The surface that this nanobody (VHH) covers on its target, a putative HNHc nuclease from Levilactobacillus, is mostly helical and mixes aromatic, aliphatic and charged side chains. All structures and binding effects described here come from prediction, and none has been measured.

Target sequence, possibly one domain of the protein: MQLFLPVEKDPDGKLLINLSDVDPPTRRIIAGNVGQLAEIKFDDGRHISADQRKKVFALLHEIDRWSGNYVMDVTEHQMKYMFLRQRGLYEEFSLSNCSLEMASRFIEFLLGFCFAYNVPIATKVVDSIREQYGWDMYCLRYHCCMICGAHADIAHVHAVGIGRNRQTISHIGNYVMALCRKHHQEQHSKGIVTFMQDNQLKGVKVTSEVAKMLKLGNWRQEQGEDVEV

Starting nanobody: EVQLVESGGGLVQTGGSLRLSCTASGSILFFAELGWYRQVPGTQYELVAGINARGSTEYEDSVKGRFTISRDNAKNTLYLQMNSLKPEDTGMYYCAGEPIGDFDPSWGQGTQVTVSS

A model of the two together, with the target as the first chain:
Amino acid sequence: MQLFLPVEKDPDGKLLINLSDVDPPTRRIIAGNVGQLAEIKFDDGRHISADQRKKVFALLHEIDRWSGNYVMDVTEHQMKYMFLRQRGLYEEFSLSNCSLEMASRFIEFLLGFCFAYNVPIATKVVDSIREQYGWDMYCLRYHCCMICGAHADIAHVHAVGIGRNRQTISHIGNYVMALCRKHHQEQHSKGIVTFMQDNQLKGVKVTSEVAKMLKLGNWRQEQGEDVEV
Amino acid sequence: EVQLVESGGGLVQTGGSLRLSCTASGSILFFAELGWYRQVPGTQYELVAGINARGSTEYEDSVKGRFTISRDNAKNTLYLQMNSLKPEDTGMYYCAGEPIGDFDPSWGQGTQVTVSS
């Protein structure tokens, strides 16, 4: 259950959420879950940046060319419509002044659309989006190389050293990466630490949600290779 | 945000048929992937049948040739046609899917299928 409600402050500095406009059935569900953990996300008042706009229009251009529309206004309106309908919203938003969060979510949606429909994305666009807007998760989901976007297999990594000026303690955990044959061979030849540093990679930590995502949507499971650090 | 609601479960004799339906609160067209999952109590969820945005389908080996997954875009509905049902098909059946641009899958509440000897 997800709600969008204003947050108020009381005189004691506590954060308050006013439920008076929430329907009675939903209020009852909330009351039954008092004492449980909740996730709170704030709109910080920032608006779409010039960089975010460039990314949006780069992805819309790829979709426009792929679809055969060749009319950017049509493609923009189609993608906004799909995005808003997925969220149960019917009011258009402006790419000139929408919130930074709305812009980020829209870029994630456009990227997800490209992966779901196999829309080709130019290398320069890939380079600008890498490790942002869910790129790594989409690569894992759709078996695309996190570095170059070519077809990839899922590789399992048991330990990833994250160094910070040689004083940082290496963290060991279960991680996954999606790598094409070329980059998988590079990993083997350089070793995992050097490879990840050279390519500015962090991998994706295997959480229960990541494991479910890989299981739910993996119509063509590939065997992964475990890598020790 | 997007809710999925299943229907069409029930009690049926061995060799019978059922058709499960799944309706989305948003548009079913906006899912990157949709599927039917089943659970026998005390076990993990198993994918029964899936369909992606490109129309490709996949089936668990035990249901191939007996079950058919399909989408009706006009009715905003995902279907599972279940033929030649066996007692082993008994379980709670869930509609689930990954919305485009969202990595958190949506799950329905489930519909019970019971196949009697």

Residues are numbered sequentially along each chain, not by an antibody scheme. At the start, the binder's CDR1 places F30 against the target's M82, R85 and Q86, while its E33 forms a salt bridge with target R141. CDR2 meets the target around A116, Y117 and W219. From CDR3, I100 rests among the target's F109, G112, F113 and Y117, and framework residues Y37 and L47 cover target L216 and W219. Each round mutates the binder and is compared with the running best, initially this design.

Round 1 tries E33P/N52D/R54Q/I100V, which is predicted to be highly damaging. The variant has no reliable placement on the target, so only the old contacts offer clues. Proline in CDR1 cannot keep the salt bridge to target R141, and valine offers less bulk to target F109 and F113. In CDR2, R54 had hydrogen-bonded to the backbone of target F115 and A116, while N52 only grazed W219. No single mutation can be blamed.

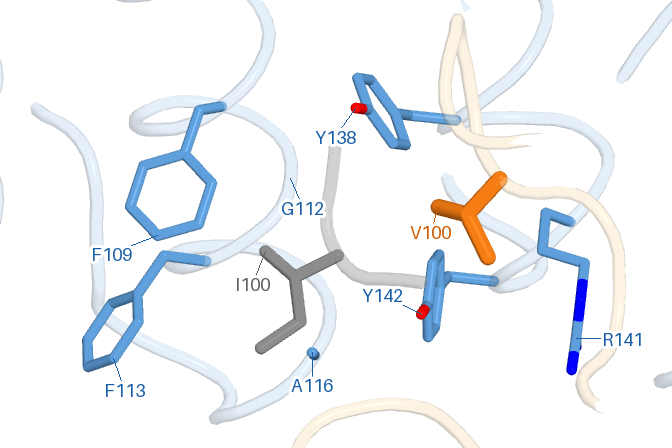
I100V, laid onto the earlier design's pose, near target F109, F113 and Y138, with the old side chain gray, the new one orange and target residues blue. These views use one predicted model apiece and draw its polar contacts as dashes; a bond that most other predictions lack is treated as absent in the text.

In round 2, A32E/R54A is predicted to be severely damaging, and again no dependable complex emerges. Alanine at CDR2 position 54 cannot make arginine's hydrogen bonds to the target backbone. Glutamate brings bulk and charge to a CDR1 site that only brushes target A116 and Y142. Either could be responsible.

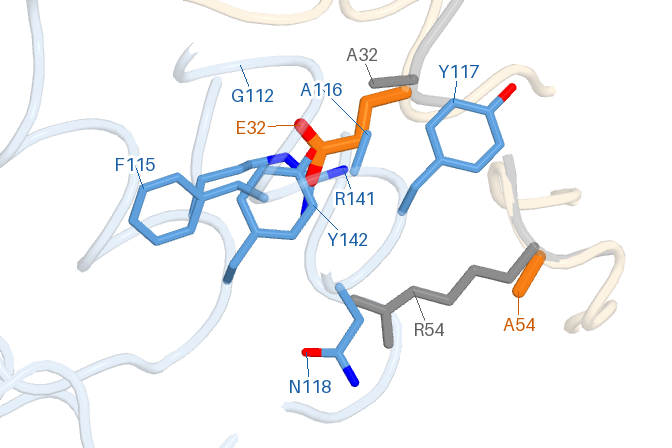
R54A and A32E, laid onto the earlier design's pose, with target F115, A116, N118 and Y142.

Round 3 brings L29F/G50E/I100V/F103L, a set predicted to be very damaging. Its position on the target is uncertain. The mutations enlarge L29 (CDR1) and G50 (CDR2), which lie at the edges of target Y117 and W219 respectively. They also shrink two CDR3 residues, I100 and F103, the latter having rested on target M137 and Y138. Crowding and lost hydrophobic contact are both plausible causes.

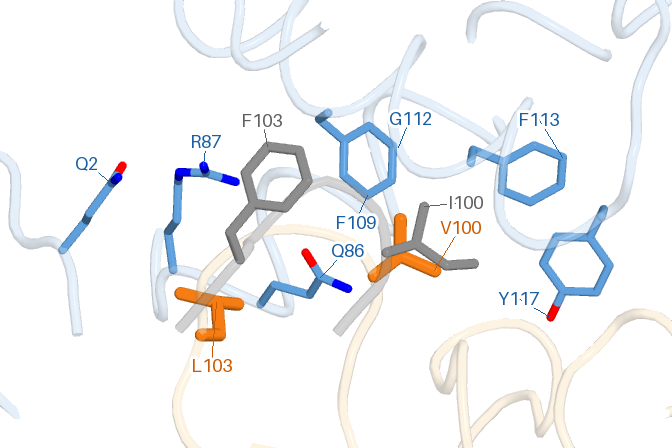
I100V and F103L, with target Q86, F109, F113 and Y117.

A53V, alone in round 4, is predicted to be advantageous. This CDR2 residue touches target A116 and Y117 both before and after, so the two extra methyl groups probably fill the same nonpolar patch more snugly. The gain comes even though the binder's R54 loses its hydrogen bond to the backbone of target F115. A53V enters the running best.

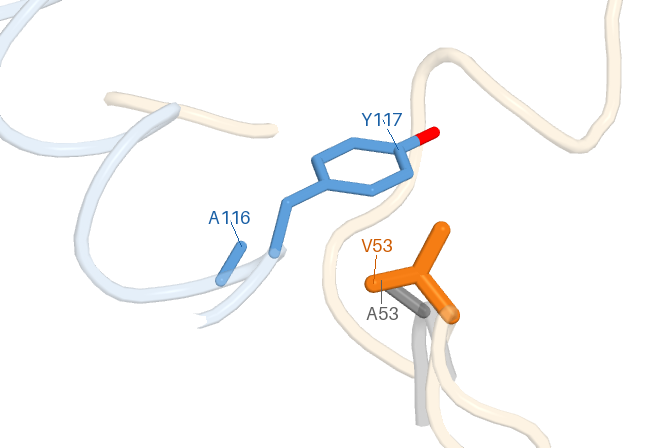
A53V beside target A116 and Y117.

Round 5 combines S56I/E98L/D102Y/P105D and is predicted to be advantageous. In CDR3, L98 keeps contact with target R141 but gives up glutamate's salt bridges to R141 and R220. D105 now pairs with both arginines, where proline had only skimmed target L216, so the negative charge has in effect moved along the loop. Y102 lies against target Q86 and R87, replacing an aspartate that made little contact, and I56 in CDR2 reaches target E222. The benefit may come from adding contact surface while preserving charge pairing. All four mutations are carried forward.

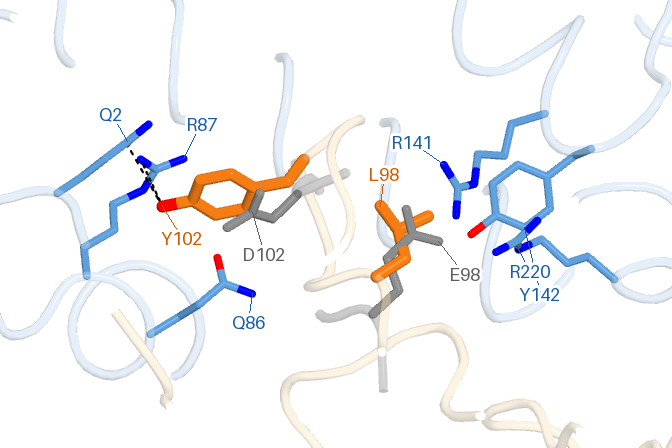
D102Y and E98L, with target Q86, R87, R141 and R220.

For round 6 the mutation is G101M, predicted to be damaging. The CDR3 glycine had made a backbone hydrogen bond to target Y138. Methionine instead reaches target F83, R105 and F109, and the backbone bonds from the binder's F30 and I100 to target Q86 also disappear. Fitting in a side chain seems to shift the loop, at a cost that the new hydrophobic contacts do not repay.

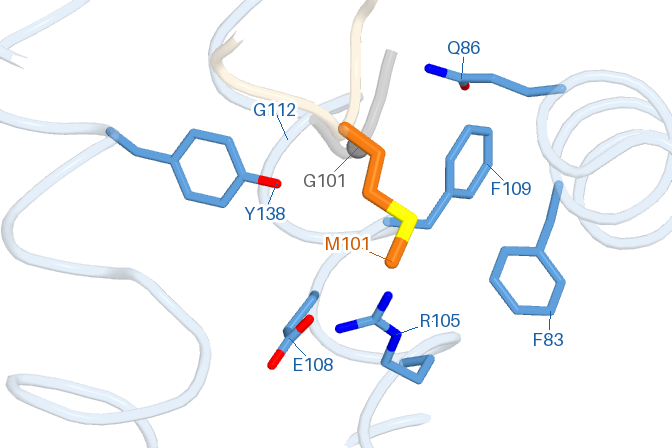
G101M among target F83, R105, F109 and Y138.

Round 7 introduces I56L/F103P, which is predicted to be tolerated, with no clear change. L56 in CDR2 does not maintain the contact with target E222. P103 in CDR3 merely grazes target R141, whereas phenylalanine had covered G134, M137 and Y138. The contacts do not explain why these losses cost so little, but neither original side chain appears essential here. The running best keeps I56 and F103.

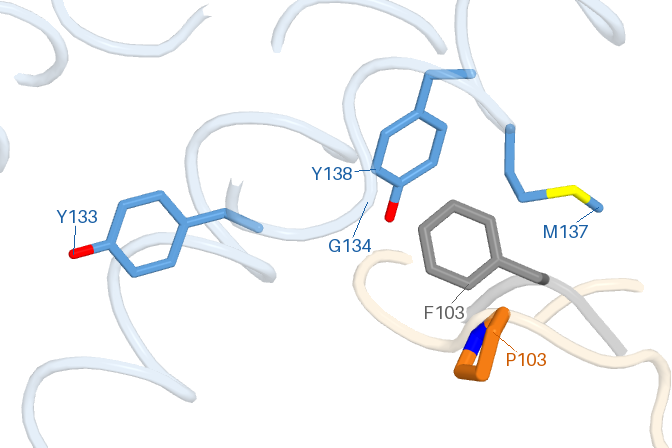
F103P near target Y133, G134, M137 and Y138.

G101S, in round 8, is predicted to be damaging. Serine hydrogen-bonds to target Q86 and touches F109, but glycine's backbone bond to target Y138 is gone. Further away, the binder's Q44 loses a hydrogen bond to target K215, and its R54 loses a salt bridge to target E222. Since a small polar side chain and a long nonpolar one both fare poorly, this spot in CDR3 probably needs glycine's compactness or backbone freedom.

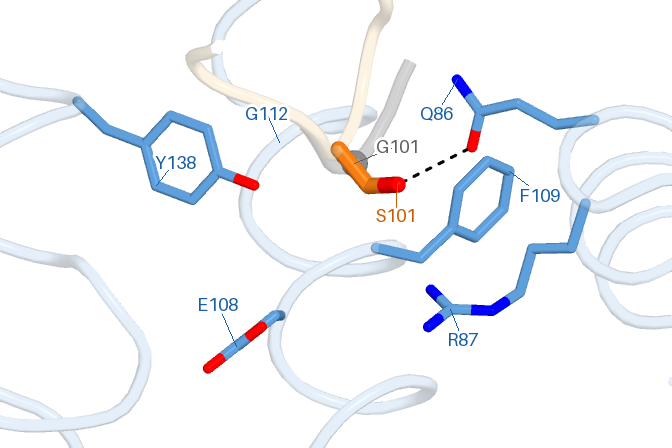
G101S with target Q86, F109 and Y138.

In round 9, V53W/E58F/L98G/D105T is predicted to be strongly damaging. The new CDR2 aromatics stay in familiar places, W53 by target A116 and Y117, and F58 on target W219. In CDR3, G98 makes a backbone hydrogen bond to target R141, but T105 trades the salt bridges to R141 and R220 for contact with M213 and L216. The binder's E33 also loses its bridge to R220. Leaving the arginines short of acidic partners is a likely cause, though the other changes may contribute.

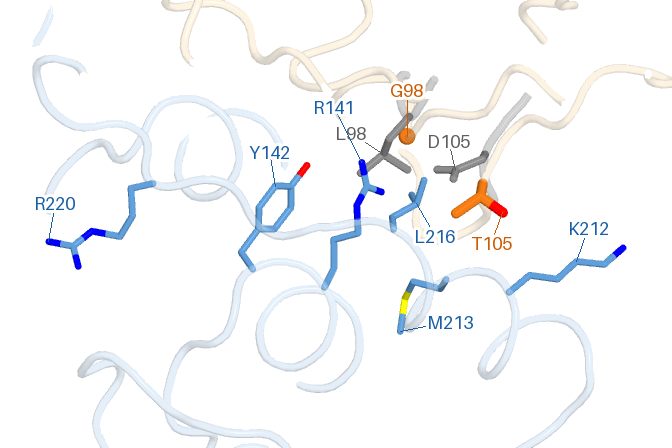
D105T and L98G, with target R141, M213, L216 and R220.

Round 10 tests F30S/E33R/I56V/D105P, predicted to be highly damaging. No trustworthy arrangement of the complex results. E33 in CDR1 and D105 in CDR3 had both paired with target R141 and R220, so the variant removes both acids and puts a positive charge in place of one. Repulsion is a reasonable inference, although the smaller side chains at 30 and 56 may also give up contact with target R85 and E222.

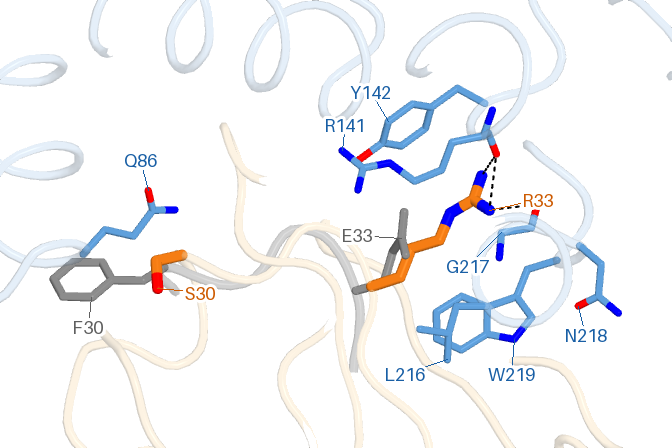
E33R and F30S, with target Q86, R141, Y142 and W219.

The round 11 set, F30N/L34S/G50V/N52F, is predicted to be tolerated, leaving the design about level. In CDR1, N30 only brushes target M82 and Q86, and S34 loses leucine's faint contact with W219. In CDR2, V50 meets target W219, and F52 lies against R220 in place of asparagine's hydrogen bond to that residue's backbone. New contacts form with target Q223, while the binder's E33 and Y37 lose some packing. Gains and losses may simply cancel, and the running best is unchanged.

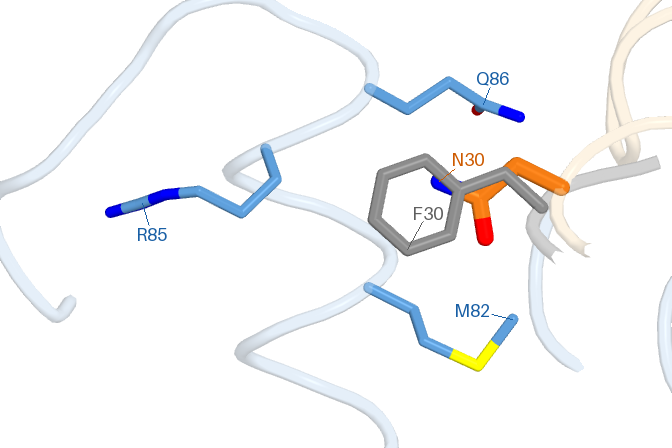
F30N beside target M82, R85 and Q86.

With R54K/G101T, round 12 is predicted to be severely damaging, and the binder has no convincing placement. Lysine keeps the charge at CDR2 position 54, but lacks the broad guanidinium group of the arginine that lay along target Y117 and N118 and paired with E222. Threonine puts a branched side chain at position 101 in CDR3. The earlier substitutions there make it a suspect, without clearing R54K.

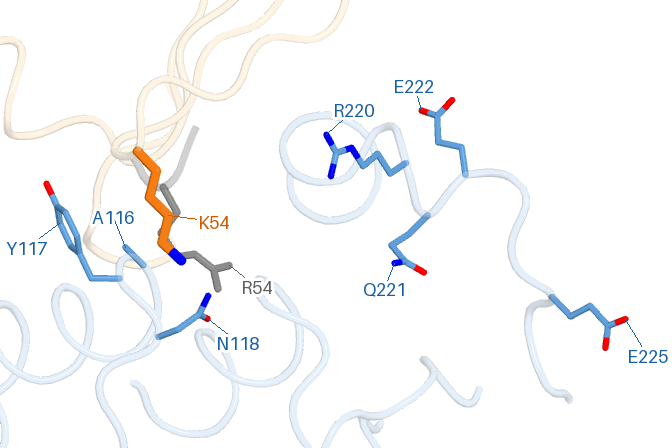
R54K with target Y117, N118 and E222.

Round 13 makes G50A/G101R/Y102F/F103D, and these together are predicted to be very damaging. The modelled complex is too uncertain to supply new contacts. Beyond a methyl group in CDR2 near target W219, the variant rewrites three consecutive CDR3 residues. Arginine replaces the glycine bonded to target Y138, position 102 loses its hydroxyl near target Q86 and R87, and aspartate replaces a ring that lay on target M137 and Y138. The result fits a preference for G101 but does not isolate it.

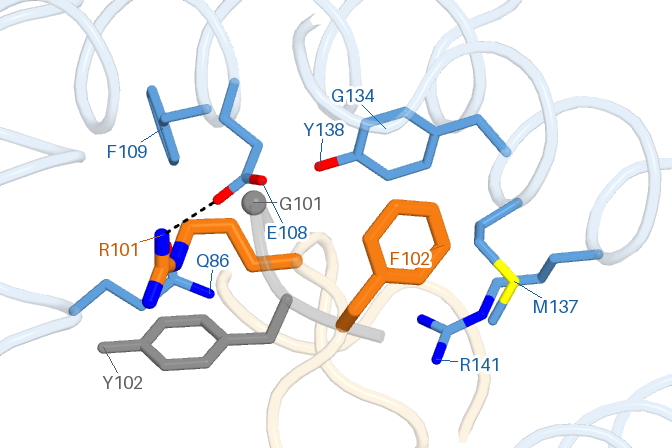
G101R and Y102F, with target Q86, F109, Y138 and R141.

In round 14, F30N/D104Y is predicted to be advantageous. D104 in CDR3 had sat close to target E209, a like charge, whereas tyrosine is neutral and lies against both M137 and E209. N30 in CDR1 gives up contact with target R85 but retains the backbone hydrogen bond to Q86. The binder's I100 gains contact with target G112 and A116, while its I56 leaves target E222. Relief of repulsion is an appealing explanation, though neither mutation is tested alone. Both are kept.

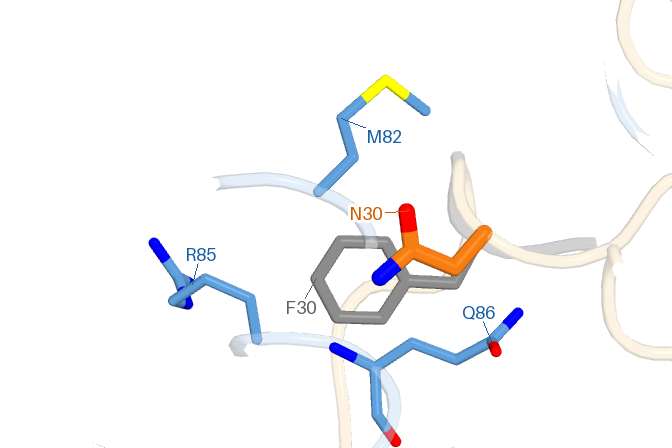
F30N next to target M82, R85 and Q86.

The best design overall carries F30N/A53V/S56I/E98L/D102Y/D104Y/P105D. It is predicted to be far better than the start, and its interface is modelled with confidence.

Final nanobody: EVQLVESGGGLVQTGGSLRLSCTASGSILNFAELGWYRQVPGTQYELVAGINVRGITEYEDSVKGRFTISRDNAKNTLYLQMNSLKPEDTGMYYCAGLPIGYFYDSWGQGTQVTVSS

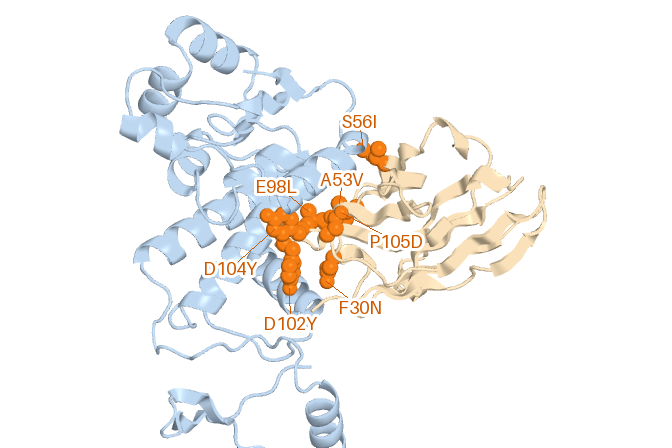
The whole final complex, with the target pale blue, the binder pale orange and side chains that differ from the start as orange spheres.

For this target, the predictions favor acidic binder residues facing R141 and R220, supplied here by E33 and D105. They favor a hydrophobic side chain such as I100 against target F109 and F113, and valine over alanine at binder position 53, beside target A116 and Y117. In CDR3, the preferred pattern is glycine at 101, bonded through its backbone to target Y138, with tyrosines at 102 by target Q86 and R87 and at 104 by target M137 and E209. The best design also keeps backbone hydrogen bonds from positions 30 and 100 to target Q86, and framework contact with target L216 and W219. Binder positions 30, 56 and 103 appear more forgiving.

The clearest change to avoid is any side chain at binder position 101. On evidence from combined mutations only, the predictions also disfavor replacing the binder's R54, stripping the acids that face the target's arginines, and leaving a negative charge beside target E209.